User: A tryptophan stands out in a mostly helical site on my target, a DUF4406 domain-containing protein from Actinomyces. What does this surface want from a 69-residue minibinder?

Target: MRLYIAGPITGTDDFQAAFSNAAKDLREAGYDVRNPAAISPDAAMEKRRPRDTSWQMWMRVTTAMLATCDGVALLPGWRASRGAMVEADWAEAIGLPVMEIDDWLEERRYA

Starting binder: DDRFSRDELERAKALIQRFIPKLERELAERERRPGGEDPEENERRMRSIRRNLTLGRESLLVLDALLEA

Computed backbone of the complex, before any changes:
Amino acid sequence: MRLYIAGPITGTDDFQAAFSNAAKDLREAGYDVRNPAAISPDAAMEKRRPRDTSWQMWMRVTTAMLATCDGVALLPGWRASRGAMVEADWAEAIGLPVMEIDDWLEERRYA
Amino acid sequence: DDRFSRDELERAKALIQRFIPKLERELAERERRPGGEDPEENERRMRSIRRNLTLGRESLLVLDALLEA
């Protein structure tokens, strides 16, 4: 079972550590994990001619990636993140389970 | 970065393709029927459905590109 991690990135200090710690906890509980914060933005996107496509390209890539997963794990603060709110709503629209990370960890404890 | 198997990409594509017509039907139903006592909530849900349809169609383009690579 593979989980996509959704949470605040833009404007969040050390968001990579928060995503990495969440990925570690979920993997130790027996989940496979897609961590979008560990995926460098497409190097071609960073080195392409100057145009602002970062939000739209990020959303396209992450929503396609999310569809390859079996569920979404929400990090604390996700309600203040536009990206995480959109990702959660998208996952629900395509019928995937969406829960906060602590709920996913609790399910493994009793499984 | 992480590689996707062809099977994973095909399953993701099939999942999205299954839900697009469900979203289209829900949008059409909401457009025909006002939101009862909460029309602002109905408008918010319709905006969400329209956004998800756009995301779904664009995700299919990304997945098709990955399958052709």

Model: Mutations offer clues, with each candidate compared against its parent, the best design so far. All structures and outcomes here are computed predictions, with no binding measurements behind them.

User: Take Glu58Gly/Ser59Ala, in the binder's second helix. Glu58 forms a salt bridge with target Arg60, while Ser59 hydrogen-bonds to target Thr63 and rests against Ala64.

Model: Computed binding goes up, and this becomes the parent. Gly58 hardly reaches Arg60, Ala59 sits against Thr63 and Ala64, and binder Leu55 loses contact with target Thr63 and Trp90. Small side chains may let the helix settle more comfortably, though neither mutation can be credited alone.

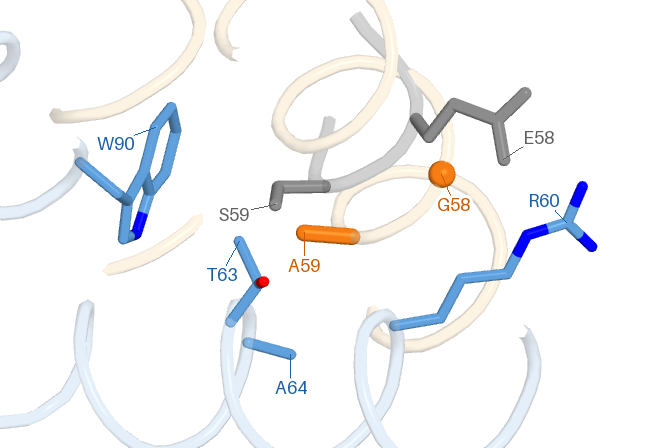
Glu58Gly/Ser59Ala near target Arg60, Thr63, Ala64 and Trp90, with old side chains gray, new ones orange and target residues blue. These views use one predicted model apiece and draw its polar contacts as dashes; the discussion ignores those that don't recur across predictions.

User: What about Phe4Met/Asn52His? Phe4, in a loop, lies against target Arg34, Met65 and Thr68. Asn52, in the second helix, hydrogen-bonds to target Asp89 and touches Trp90 and Ala93.

Model: Predicted affinity is far lower. Met4 keeps only Thr68. His52 retains its partners and adds a backbone hydrogen bond with Trp90, but binder Leu15, Leu23 and Ser48 all lose contacts. The missing ring at 4 or crowding at 52 could be responsible.

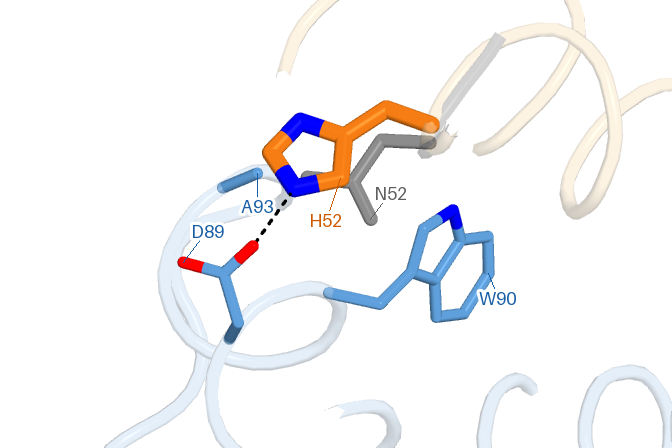
Asn52His with target Asp89, Trp90 and Ala93.

User: And Leu15Ala/Leu55Tyr? Leu15, in the first helix, touches target Ile94, and Leu55, in the second, now rests on target Met59.

Model: This candidate is much less likely to bind, by the model. Tyr55 hydrogen-bonds to target Trp55 and meets Met59, Thr63 and Val86, but Ala15 has no lasting contact, and binder Leu23 and Asn52 leave target Ala93. The gains probably cannot offset the lost packing around Ala93 and Ile94.

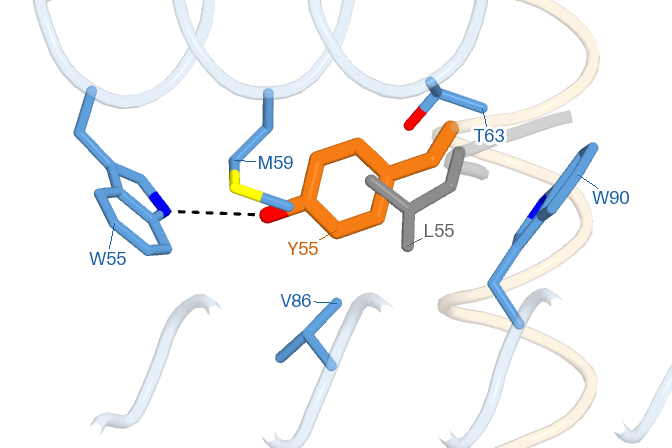
Leu55Tyr among target Trp55, Met59, Thr63, Val86 and Trp90.

User: Leu15Met/Leu63Phe changes that same neighbor of target Ile94, plus a second-helix leucine touching target Ala64. How does it fare?

Model: It is inferior by the score. Met15 trades Ile94 for target Ala67, while Phe63 spreads over target Ala64, Ala67 and Thr68. Leaving Ile94 may be the cost, or the ring may be too bulky.

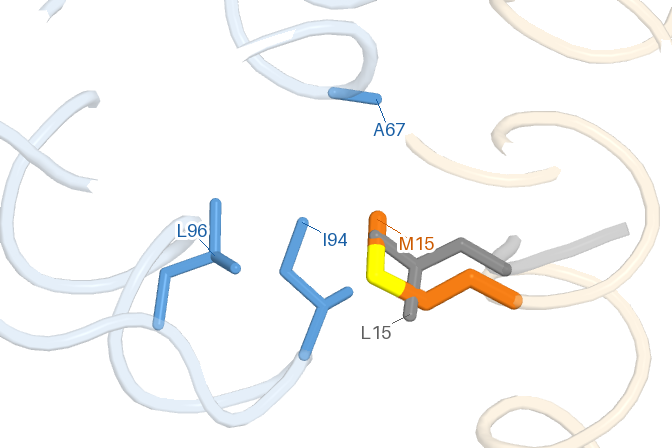
Leu15Met beside target Ala67, Ile94 and Leu96.

User: Consider Asp2Ile/Gly58Thr. The loop's Asp2 touches target Ile39, and Gly58 only grazes target Arg60.

Model: Computed binding goes down. Ile2 lies against target Arg34 and Met65, Thr58 meets Arg60, and binder Leu55 regains target Trp90. These added contacts do not explain the decline.

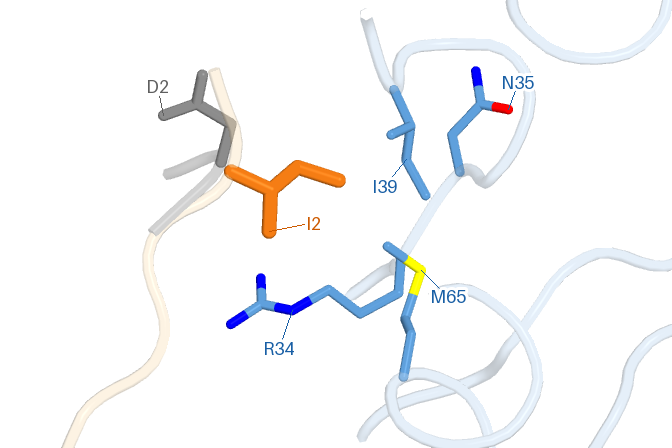
Asp2Ile with target Arg34, Asn35, Ile39 and Met65.

User: What does Asp1Phe/Ala65Phe do? Asp1, at the binder's tip, brushes target Arg34, and Ala65, in the second helix, has no consistent partner.

Model: The pair is predicted to impair binding. Phe1 finds target Val61, while Phe65 remains unpartnered. The contacts give no clear cause, although a large hydrophobic group generally offers little unless it is buried.

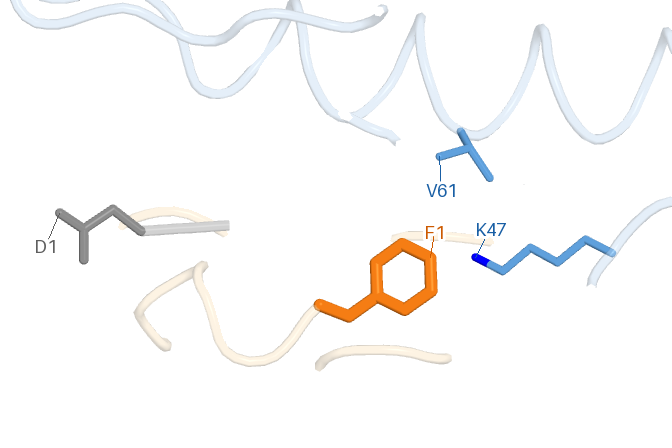
Asp1Phe near target Lys47 and Val61, with the old binder overlaid on the new pose.

User: How about Arg3Asp/Leu55Asn? Arg3, in the loop, makes a backbone hydrogen bond with target Arg34, and Leu55 contacts target Met59.

Model: Predicted affinity is about the same, so the parent stays. Asp3 keeps the backbone bond, which plausibly explains why reversing the charge is tolerated. Asn55 shifts to target Thr63, and binder Asn52 loses target Ala93. Leucine does not appear essential at 55.

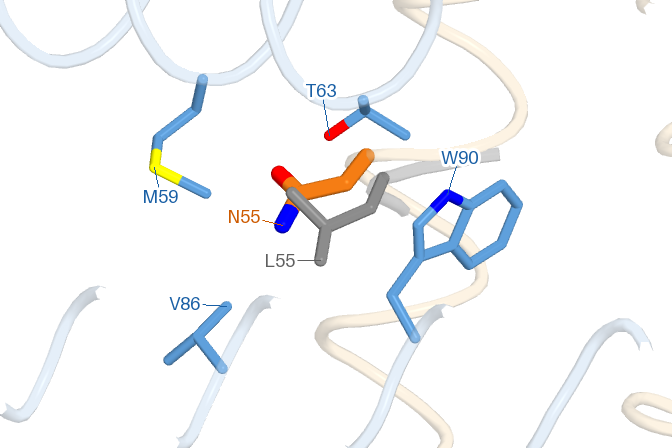
Leu55Asn among target Met59, Thr63, Val86 and Trp90.

User: Arg45Asn/Gly56Gln alters two second-helix residues that only skim the target, at Asp89 and Trp90 respectively. What happens?

Model: Computed binding goes down sharply. The model cannot place the binder reliably, so there are no new contacts to read. One possibility is that glycine leaves room for Trp90 and glutamine intrudes, though losing an arginine near the acidic Asp89 could also matter.

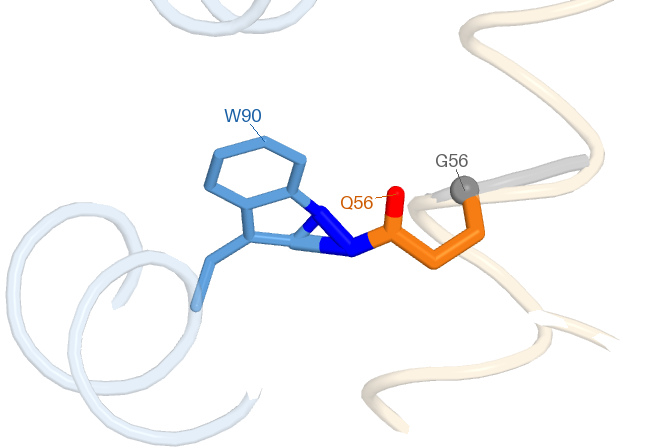
Gly56Gln beside target Trp90.

User: And Glu8Tyr/Gly58Trp? Glu8, in the first helix, forms salt bridges with target Arg2 and Arg34, while Gly58 scarcely meets target Arg60.

Model: By the score, this is far inferior. Tyr8 merely leans on Arg2, and binder Phe4 loses Arg34. Trp58 covers target Trp55, Gln56, Met59 and Arg60, and binder Arg11 gains a salt bridge with target Asp70. Those additions apparently cannot replace a negative charge beside the arginines, and tryptophan's bulk may carry its own cost.

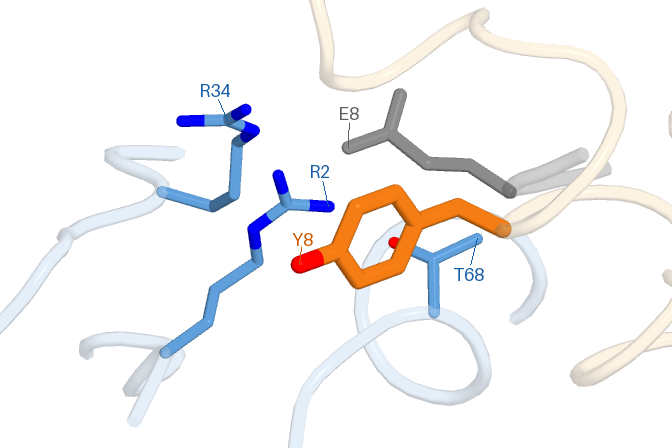
Glu8Tyr with target Arg2, Arg34 and Thr68.

User: What of Glu8Ala/Leu63Phe, changing that bridging glutamate and the leucine on target Ala64?

Model: Predicted affinity is much lower. Ala8 only brushes target Arg2 and Thr68, Phe63 meets target Ala64 and Thr68, and binder Phe4 again leaves target Arg34. The missing salt bridges are a likely cause, but Phe63 also appears in an earlier unfavorable candidate.

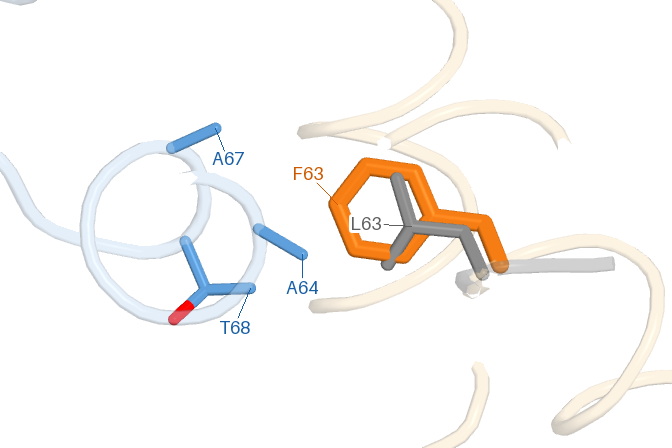
Leu63Phe beside target Ala64, Ala67 and Thr68.

User: Take Arg3Met/Phe19Gln. Arg3 has its backbone bond with target Arg34, and Phe19, in the first helix, lies over target Ile94 and Gly95.

Model: Computed binding is essentially unchanged, and the parent is kept. Met3 hardly contacts Arg34, while Gln19 still reaches Ile94. Binder Leu55 gains target Trp90 as Leu23 loses target Ala93. Neither the backbone bond nor the aromatic ring seems indispensable.

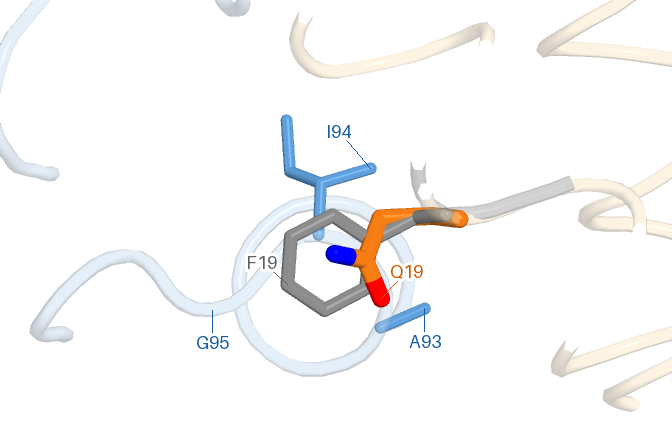
Phe19Gln near target Ala93, Ile94 and Gly95.

User: How does Leu15Tyr/Ser48Asn compare? Leu15 rests on target Ile94, and Ser48, in the second helix, hydrogen-bonds to target Asp89.

Model: The model makes it less likely to bind. Tyr15 hydrogen-bonds to the backbone of Ile94 and packs against it and target Leu96. However, Asn48 barely reaches Asp89, and binder Leu23 and Asn52 lose target Ala93. The larger residues may push the binder away from this helix.

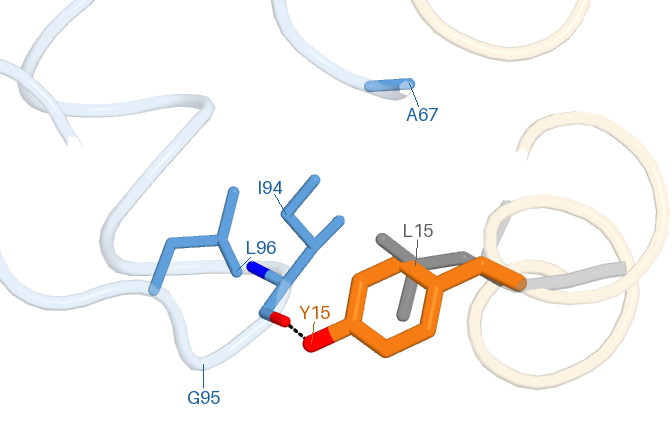
Leu15Tyr with target Ala67, Ile94, Gly95 and Leu96.

User: What about Ala59Gln/Val62Ala, both in the second helix? Ala59 sits on target Thr63 and Ala64, and Val62 on target Arg60, Val61 and Ala64.

Model: They are predicted to impair binding severely, and no trustworthy arrangement of the complex emerges. Glutamine may not fit where the helices approach closely, while alanine probably leaves valine's space underfilled.

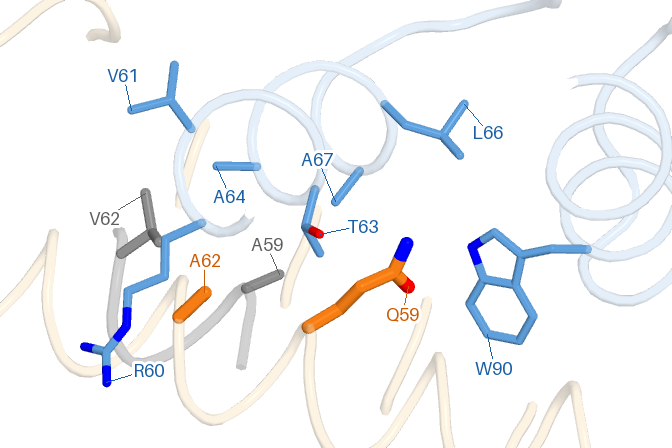
Ala59Gln/Val62Ala with target residues including Arg60, Val61, Thr63 and Ala64.

User: And Phe4Tyr/Phe19Lys? Phe4 contacts target Arg34, Met65 and Thr68, and Phe19 covers target Ile94 and Gly95.

Model: Predicted affinity is higher, making this the new parent. Tyr4 keeps the same partners, Lys19 touches Ile94, and binder Leu55 regains target Trp90, though Leu23 loses target Ala93. Both mutations may preserve useful packing while offering a polar tip to water, but their contributions cannot be separated.

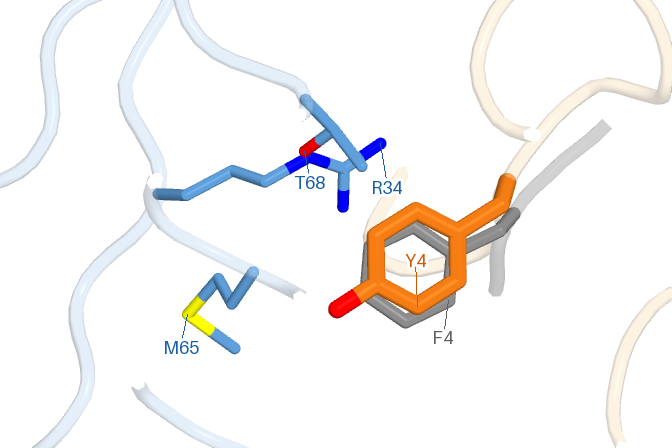
Phe4Tyr beside target Arg34, Met65 and Thr68.

User: Consider Leu55Tyr/Ala59Leu. In this parent, Leu55 lies on target Trp90, and Ala59 on target Thr63 and Ala64.

Model: Computed binding goes far down. Tyr55 meets target Val86 and Trp90, while Leu59 keeps only Thr63. Farther away, binder Tyr4, Leu15 and Ile16 lose target Arg34, Ile94 and Ala67, respectively. That pattern suggests extra bulk in the middle wedges the interface apart.

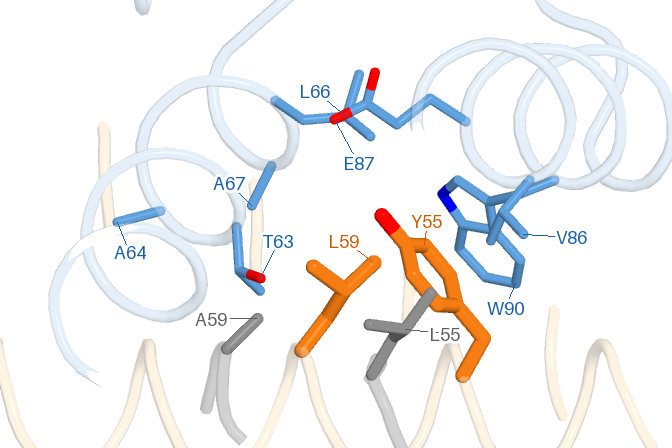
Leu55Tyr/Ala59Leu with target residues including Thr63, Ala64, Val86 and Trp90.

User: What does Leu15Ile/Val62Ala do? Leu15 touches target Ile94, and Val62 spans target Arg60, Val61 and Ala64.

Model: The candidate is inferior by the score. Ile15 only grazes target Ala67 and Ile94, and Ala62 retains just Arg60. Packing thins at both positions, suggesting that shape and reach matter as well as hydrophobicity.

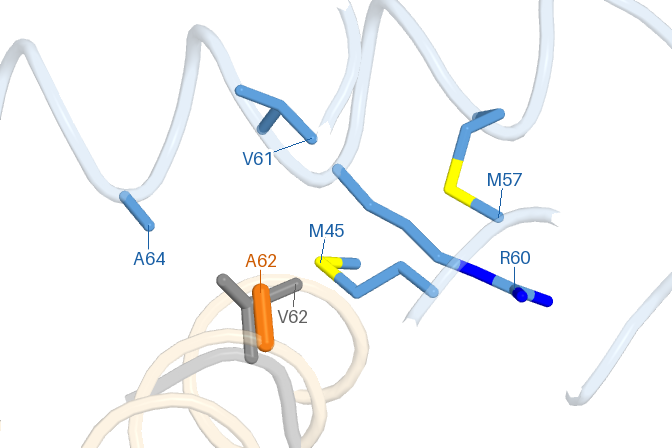
Val62Ala near target Met45, Met57, Arg60, Val61 and Ala64.

User: How about Glu8Leu/Lys19His? Glu8 pairs with target Arg2 and Arg34, and Lys19 rests against target Ile94.

Model: Binding is less likely, by the model. Leu8 touches target Thr68 instead of the arginines, while His19 keeps Ile94. Binder Leu23 regains target Ala93, but Tyr4 loses target Arg34 and Leu55 loses target Trp90. The missing negative charge is again a plausible cause.

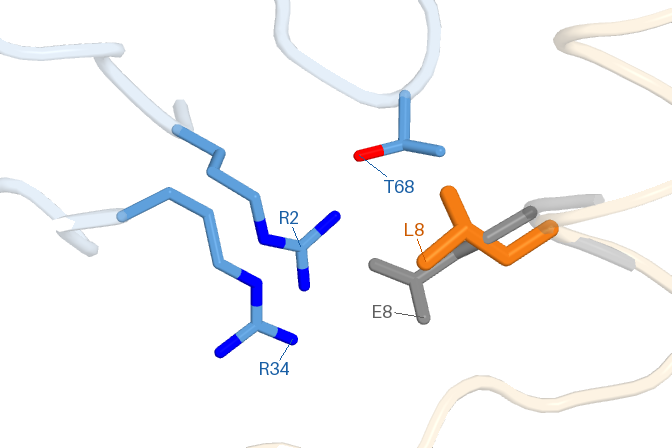
Glu8Leu with target Arg2, Arg34 and Thr68.

User: Which design is best overall?

Model: The one carrying Phe4Tyr/Phe19Lys/Glu58Gly/Ser59Ala, whose predicted affinity is far higher than the starting binder's and whose interface is modelled with confidence.

Final binder: DDRYSRDELERAKALIQRKIPKLERELAERERRPGGEDPEENERRMRSIRRNLTLGRGALLVLDALLEA

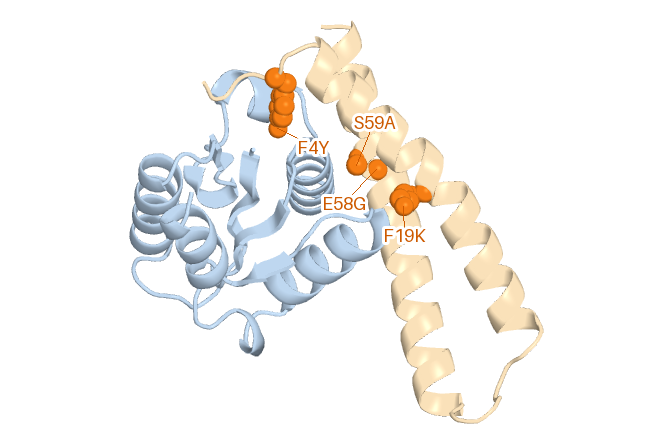
The whole final complex, with the target pale blue, the binder pale orange and side chains that differ from the start as orange spheres.

User: So what does this target want from a binder?

Model: Because the mutations come in pairs, preferences at single positions are inferences. The predictions favor a close-fitting nonpolar center flanked by polar anchors. On one side, binder Glu8 pairs with target Arg2 and Arg34, beside an aromatic ring at binder position 4 that covers target Arg34, Met65 and Thr68. On the other, binder Ser48, Arg51 and Asn52 engage target Asp89 through hydrogen bonds and a salt bridge.

Between them, the predictions favor binder Leu15 against target Ile94, a small Ala59 against target Thr63 and Ala64, and Val62 across target Arg60, Val61 and Ala64. Binder Ala12 and Leu63 extend this packing, while Ile16, Asn52 and Leu55 meet target Trp90. Binder positions 3 and 19 appear more forgiving.

The model argues against removing the binder's charge at 8, trimming 15 or 62, or adding bulk at 55, 56, 58, 59 or 63. Larger side chains often make new contacts here while computed binding still goes down.